The target is the protein-export protein SecB from Alphaproteobacteria.

Target sequence: MTDTTASNGQDQATQAGGLPLVVHAQYIKDFSFENPNAPMSLQPTGKQPDVEVGVDVQARRMREDDPVFEVLLTIRAQTKNEEQQLFLLELTYGGVFSLRGAPEEHLHPMVMIECPRLLFPYARAIVSETTRDGGYPPPMLQPIDFVELYRRRLAQQGDSLANSEAEGTA

Starting minibinder sequence: GPIDYENLSKEEFIAFEKQFVKTKDEIYEEYKAGGKSPSAYYKALKELSKLYAFYKEVKKNFLKNQ

Backbone model:
Amino acid sequence: MTDTTASNGQDQATQAGGLPLVVHAQYIKDFSFENPNAPMSLQPTGKQPDVEVGVDVQARRMREDDPVFEVLLTIRAQTKNEEQQLFLLELTYGGVFSLRGAPEEHLHPMVMIECPRLLFPYARAIVSETTRDGGYPPPMLQPIDFVELYRRRLAQQGDSLANSEAEGTA
Amino acid sequence: GPIDYENLSKEEFIAFEKQFVKTKDEIYEEYKAGGKSPSAYYKALKELSKLYAFYKEVKKNFLKNQ
């Protein structure tokens, strides 16, 4: 009834914390799907296949004097059973975002957390549709915690000097 | 004495990086404790932003002074 009309993806739900963000474009940047052992791999085995999903976020500033970014969300899904690959999928889904009016200190997390969070439902739908068209049940992609992904990326930056010095044991 | 973040020794910078890792984990734990609600999300975003900006400045100064 009333709540069903609100669920139509009409909300750009883009800035509930007051940070301005405008989505200018979305697109498939790169896409591959490999189904090398079809049709034999489509036979039911009675076991759940092993699904591995990797997610990566990259971004680049498109203009020096304007906070406009291309954000790329890459999803890699590999599904296999005991000894054979079922499918391999790699999707790079892109969007162009402007963050005018956002404080400079907020740009990095907006670009690396909020933007891919907005892209993910669309990327997930493409993965589901492609997997189904490949002859398989769509994989159940777990929700992505983009705050956690960003936290892990910050840890890598925090470890860079320590790695280069090997703890100073020399 | 008070820490001079513009002139950290190697040992002090290593300790600083350990504290940075601890602090980002604490921010994430607070985010989870807030049920990952929209308000907890934006609070975590702001706190990680401040932490990242501070880390970048301290690291930049440390590398420049080496």

All structures and binding effects are computed rather than measured, and may be mistaken.

## Variant 1

With Y to E at position 28 in the binder's first helix and L to V at position 45 in its second, predicted binding is weaker than for the parent sequence, the best design so far. Neither design docks reliably, so contacts cannot explain the difference.

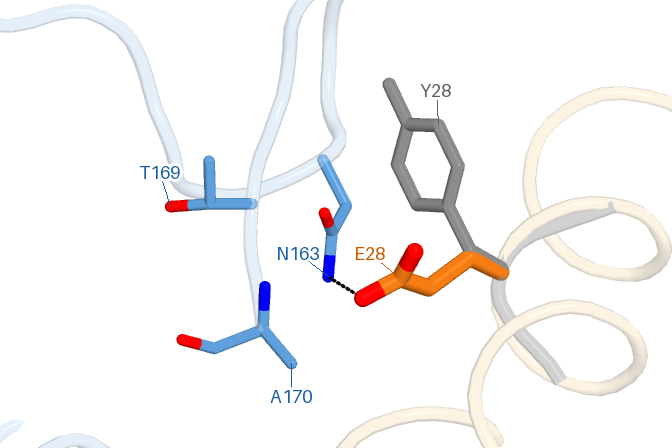
Y to E at position 28 is superposed near target N163, T169 and A170, with the old side chain gray, the new orange and target residues blue. Only one of the repeated predictions is pictured each time, with dashes for its possible hydrogen bonds; some don't hold up in repeat predictions, and the text doesn't count them.

## Variant 2

The computed affinity with E to L at position 17 in the first helix and S to R at position 49 in the second trails that of the parent sequence. Both mutations make the binder more positive, but their surroundings on the target are uncertain.

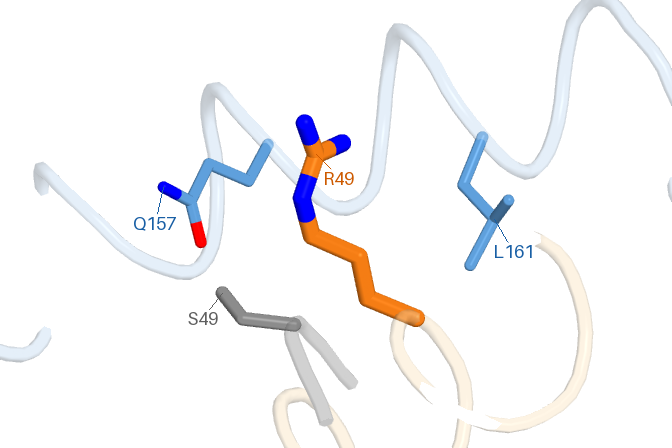
S to R at position 49 is superposed near target Q157 and L161.

## Variant 3

Calculations indicate that Y to D at position 41 and L to G at position 48 disfavor complex formation. No dependable contacts are available, although both new residues generally suit helices poorly and might destabilize the second helix.

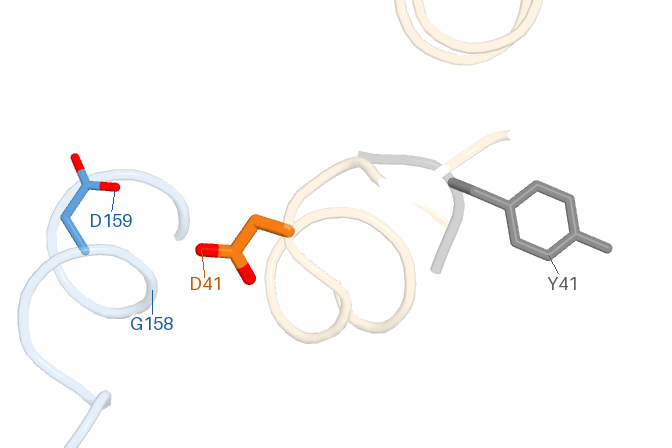
Y to D at position 41 is superposed near target G158 and D159.

## Variant 4

Here F to L at position 13 and Y to F at position 28 are examined. Predicted binding is diminished. The first helix loses a ring and a hydroxyl, but uncertain docking leaves the cause open.

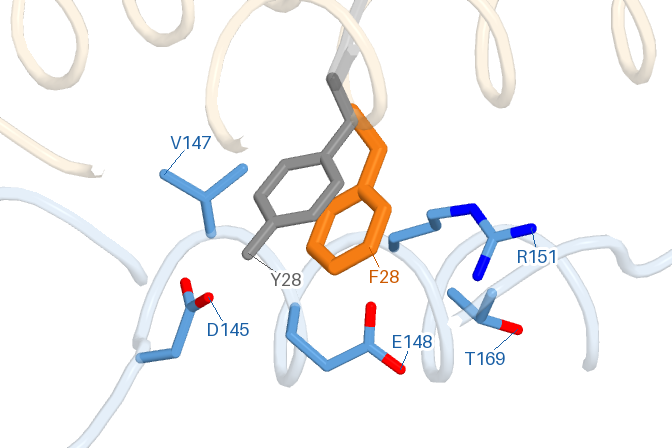
Y to F at position 28 appears with target D145, V147, E148 and R151.

## Variant 5

With K to E at position 10 and L to Y at position 45, modelled binding is weaker than for the parent sequence. A charge reverses in the first helix and a phenol ring enters the second, neither with an identifiable partner.

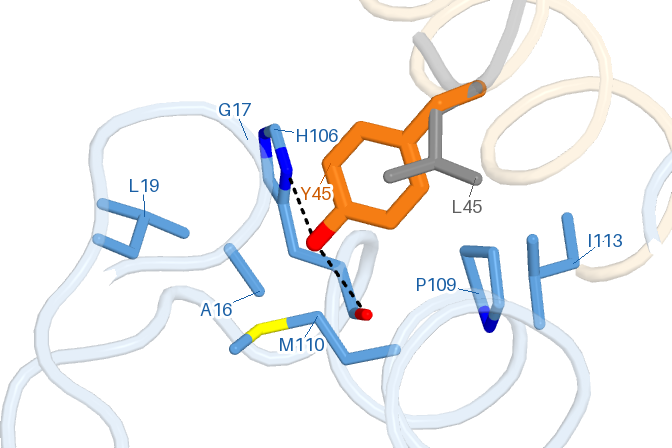
L to Y at position 45 appears with target L19, H106, P109 and M110.

## Variant 6

The predicted affinity conferred by Y to L at position 41 and Y to F at position 52 falls below that of the parent sequence. Both second-helix side chains lose their hydroxyls, but the complex is too uncertain to show whether this matters.

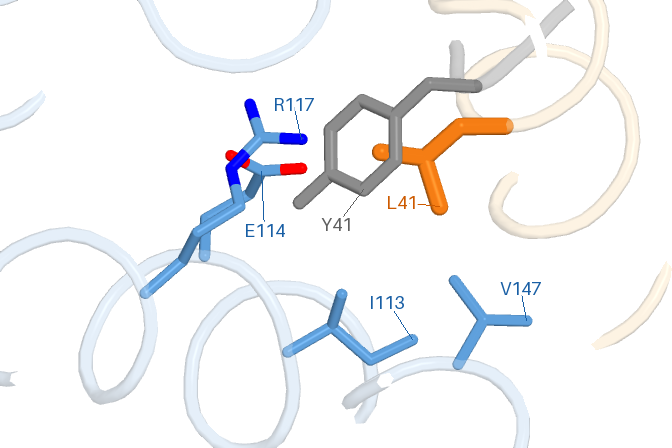
Y to L at position 41 appears with target I113, E114, R117 and V147.

## Variant 7

By calculation, Y to W at position 31 and S to M at position 49 disfavor association. Each helix gains bulk, yet the binder still finds no definite placement. The starting design remains the parent sequence.

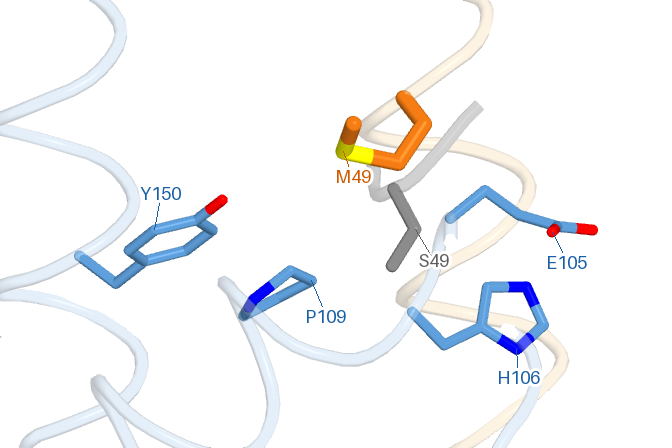
S to M at position 49 appears with target E105, H106, P109 and Y150.

## Variant 8

Consider L to F at position 45 and S to A at position 49, a turn apart on the second helix. Predicted binding is greatly enhanced, and this variant becomes the parent sequence.

Where no contacts could be assigned before, binder F45 now nestles against target L19, H106, P109 and M110, while binder A49 meets target H106 and P109. The phenyl ring plausibly fills a largely nonpolar patch, with small, helix-favoring alanine fitting alongside. Their contributions cannot be separated here.

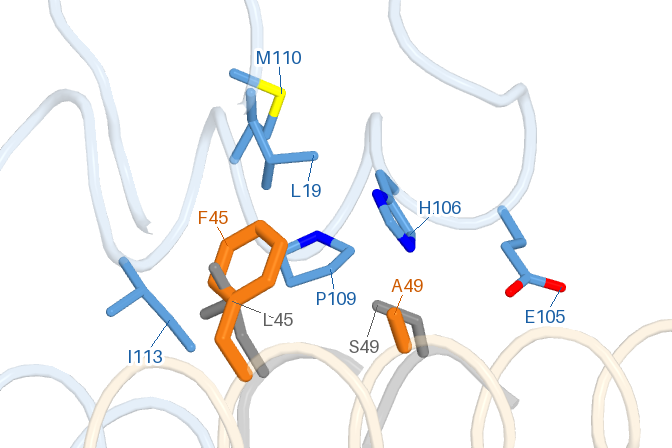
L to F at position 45 and S to A at position 49 appear with target L19, H106, P109 and M110.

## Variant 9

With K to I at position 24 in the first helix and F to Y at position 45, predicted binding is weaker than for the parent sequence.

Binder I24 removes a positive charge near target R151, keeping contact with R151 and L154 but not A155. Binder Y45 hydrogen-bonds to the backbone of target H106 but loses L19, and binder A49 leaves target P109. Accommodating the hydroxyl may cost more in packing than the bond returns.

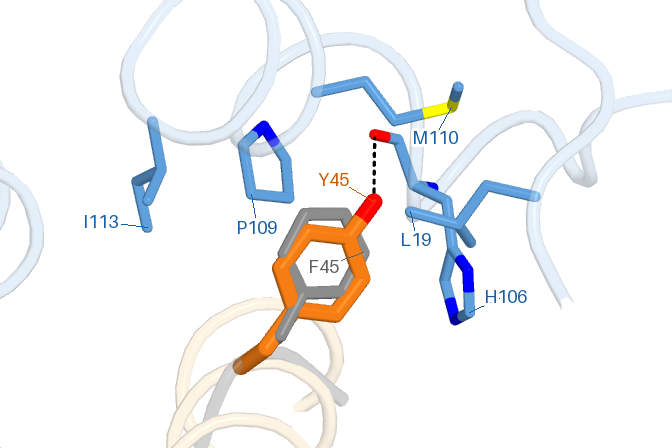
F to Y at position 45 appears with target L19, H106, P109 and M110.

## Variant 10

The computed affinity with I to T at position 14 and L to S at position 48 trails far behind that of the parent sequence, and reliable docking disappears. In the parent sequence, I14 on the first helix has no consistent partner, whereas L48 rests against target Y150. Losing that hydrophobic contact is a likely cause, although the mutation at position 14 could disturb the binder's fold.

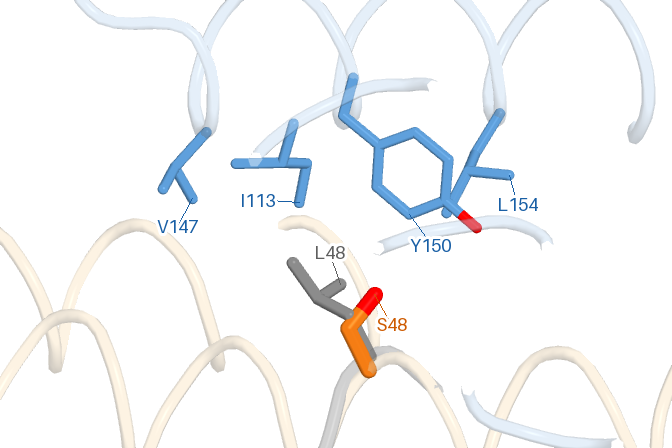
L to S at position 48 is overlaid on the earlier complex near target I113, V147, Y150 and L154.

## Variant 11

Calculations indicate that D to P at position 25 and F to W at position 45 strongly disfavor complex formation. The binder's placement becomes uncertain, so neither the former salt bridge from D25 to target R151 nor the packing at position 45 can be traced. Proline may distort the first helix, and tryptophan may be too large for the patch.

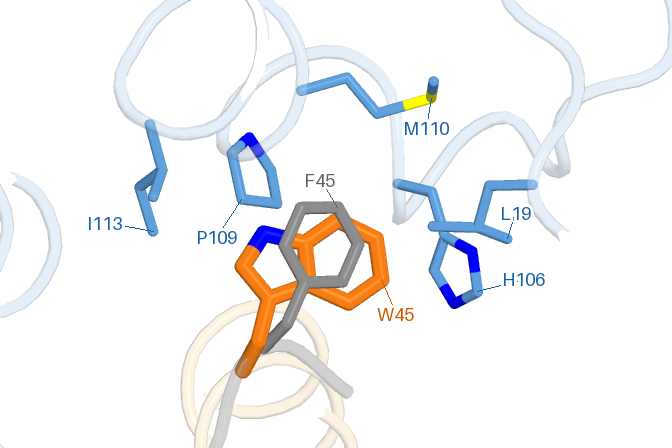
F to W at position 45 is overlaid on the earlier complex near target L19, H106, P109 and M110.

## Variant 12

Here K to V at position 24 and K to E at position 46 are examined. Predicted binding is enhanced, and both mutations enter the parent sequence.

Valine keeps lysine's contacts with target R151 and L154 without placing a like charge beside the arginine, and target A155 now meets binder V21 instead. On the second helix, K46 only grazes target H106, whereas E46 hydrogen-bonds to it. These gains presumably outweigh the new acid's closeness to target E105 and the lost contact between binder A49 and target P109. Either mutation, or both, may be responsible.

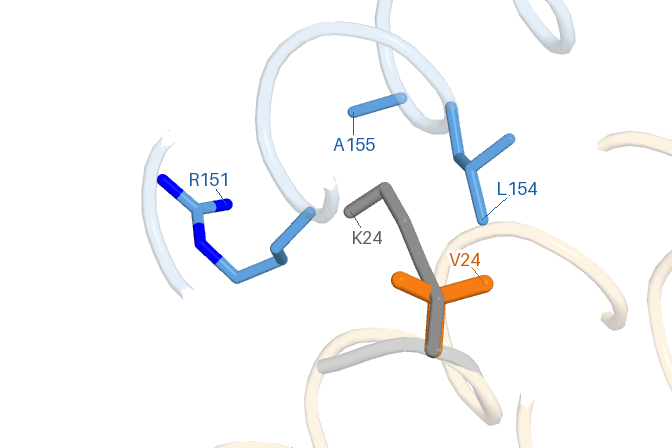
K to V at position 24 appears with target R151, L154 and A155.

## Variant 13

With Y to K at position 28 and L to V at position 48, modelled binding is far weaker than for the parent sequence, and no trustworthy complex emerges. Binder Y28 ordinarily hydrogen-bonds to target D145 and lies across V147, E148 and R151. Lysine gives up that broad ring and may repel R151, while the shorter valine may fail to reach target Y150.

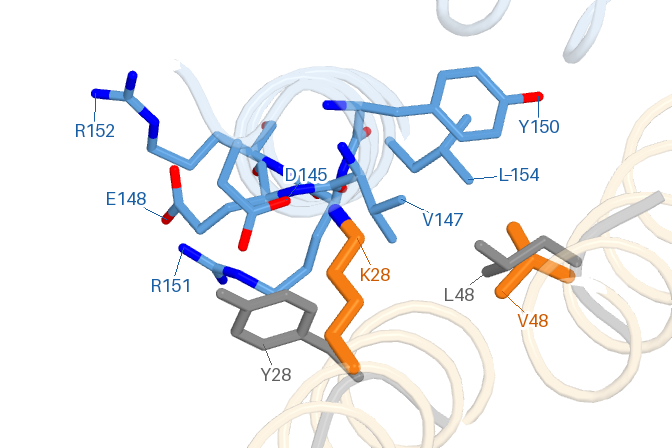
Y to K at position 28 and L to V at position 48 are overlaid on the earlier complex near target D145, V147, Y150 and R151.

## Variant 14

The predicted affinity conferred by D to N at position 25 and A to S at position 49 roughly equals that of the parent sequence, which is retained. A hydrogen bond replaces the salt bridge to target R151, and serine touches target E105 as alanine does. These similar contacts seem sufficient, even though binder Y55 no longer leans on target Q157.

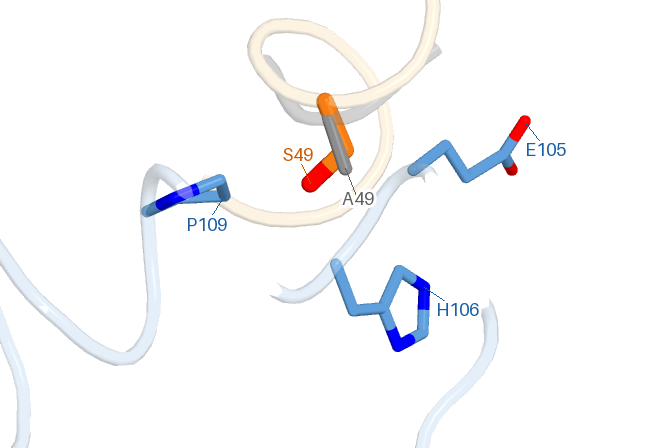
A to S at position 49 appears with target E105, H106 and P109.

## Variant 15

By calculation, Y to M at position 28 and Y to Q at position 52 disfavor association. Methionine retains target V147 and R151 but loses D145 and E148. Glutamine keeps target H108, trading contact with L154 for a hydrogen bond to Q157. Binder Y41 also loses its hydrogen bond to target R117. Flexible chains seem to cover this surface less well than rings.

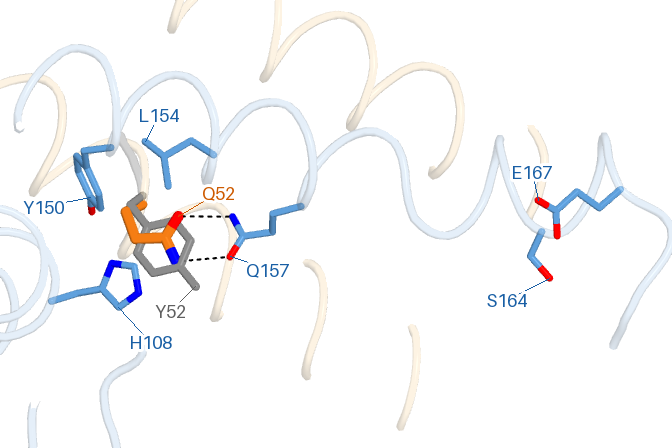
Y to Q at position 52 appears with target H108, L154 and Q157.

## Variant 16

Consider V to N at position 21 in the first helix and F to L at position 45. Predicted binding is greatly diminished.

Asparagine gives up target A155 and hydrogen-bonds to D159. Leucine touches only target I113, abandoning the patch that phenylalanine covers, and binder E46 loses its bond to target H106. This suggests that the ring is an anchor, although the mutation at position 21 may share the blame.

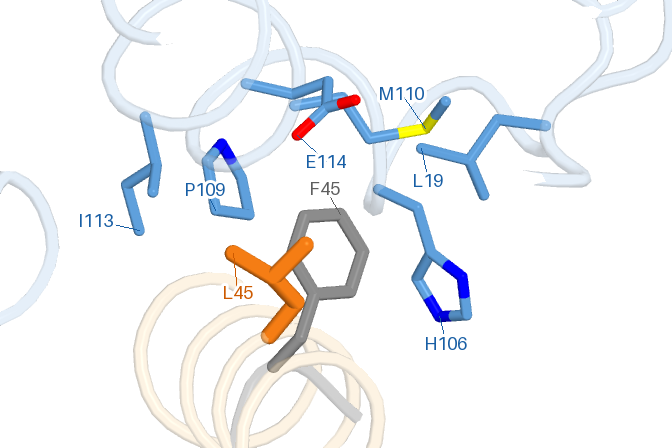
F to L at position 45 appears with target L19, H106, P109, M110 and I113.

## Variant 17

With D to N at position 25 and K to R at position 50, predicted binding is about as strong as for the parent sequence, which again stands. Asparagine once more exchanges the salt bridge for a hydrogen bond to target R151. On the second helix, arginine, like lysine, merely brushes target E105.

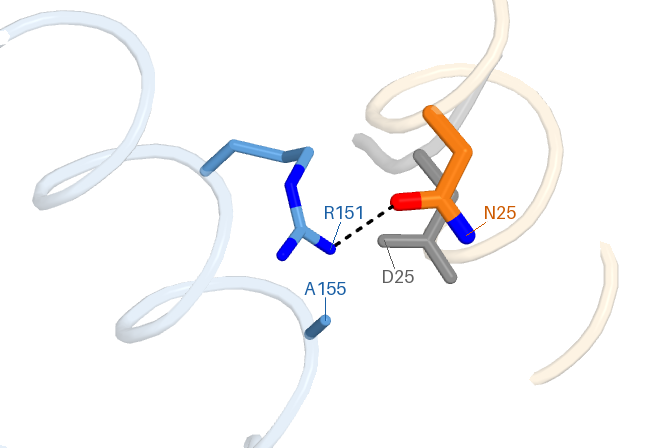
D to N at position 25 appears with target R151 and A155.

## Variant 18

The computed affinity with L to R at position 48 and Y to S at position 52 falls far below that of the parent sequence, and docking becomes indeterminate. Arginine probably forces a charge into leucine's place against target Y150, while serine seems too small to span target H108 and L154 as tyrosine does.

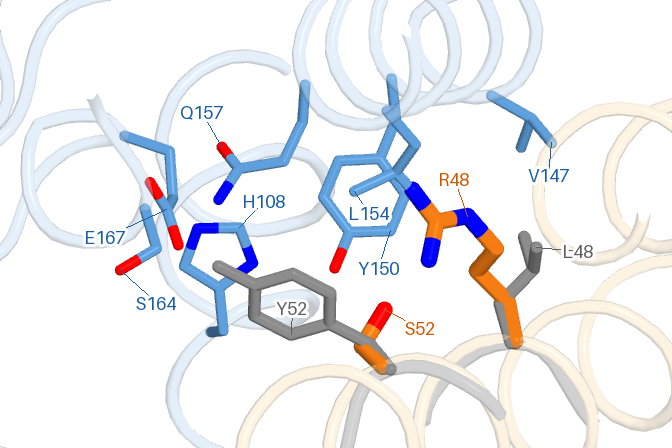
L to R at position 48 and Y to S at position 52 are overlaid on the earlier complex near target H108, Y150 and L154.

## Variant 19

Calculations indicate that K to E at position 36, in the loop between the helices, and Y to R at position 52 strongly disfavor complex formation. No reliable arrangement remains. The charge reversal may turn a salt bridge with target D145 into repulsion, and arginine may poorly replace the ring against target H108 and L154.

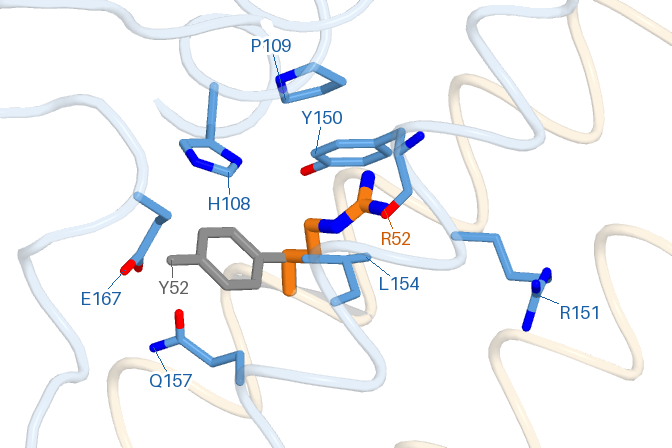
Y to R at position 52 is overlaid on the earlier complex near target H108, Y150 and L154.

## The resulting design

The best design overall is variant 12: GPIDYENLSKEEFIAFEKQFVKTVDEIYEEYKAGGKSPSAYYKAFEELAKLYAFYKEVKKNFLKNQ

It differs from the start by V24, F45, E46 and A49, and is predicted to bind far better.

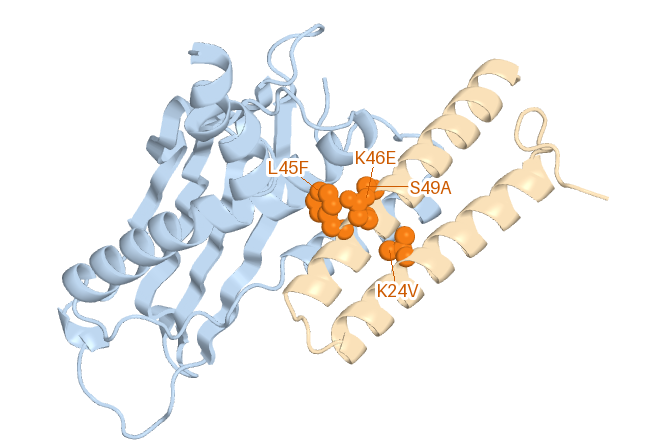
The whole complex shows the target in pale blue, the binder in pale orange and the mutated side chains as orange spheres.

Because mutations come in pairs, preferences at single positions are inferences. The predictions favor a hydrophobic and aromatic binder face: F45 against target L19, H106, P109 and M110, L48 against target Y150, and Y52 between target H108 and L154. Tyrosines at binder positions 28 and 41 combine packing with hydrogen bonds, the former to target D145 and the latter to target E114 and R117.

Around this face, the predictions favor valines at binder positions 21 and 24, lysine at 36 opposite target D145, and glutamate at 46 beside target H106. Aspartate or asparagine serves at 25, and a small residue at 49. They argue against leucine, tyrosine or tryptophan at 45, smaller or charged residues at 48, removal of the rings at 28 and 52, an acid at 36, and proline within the first helix.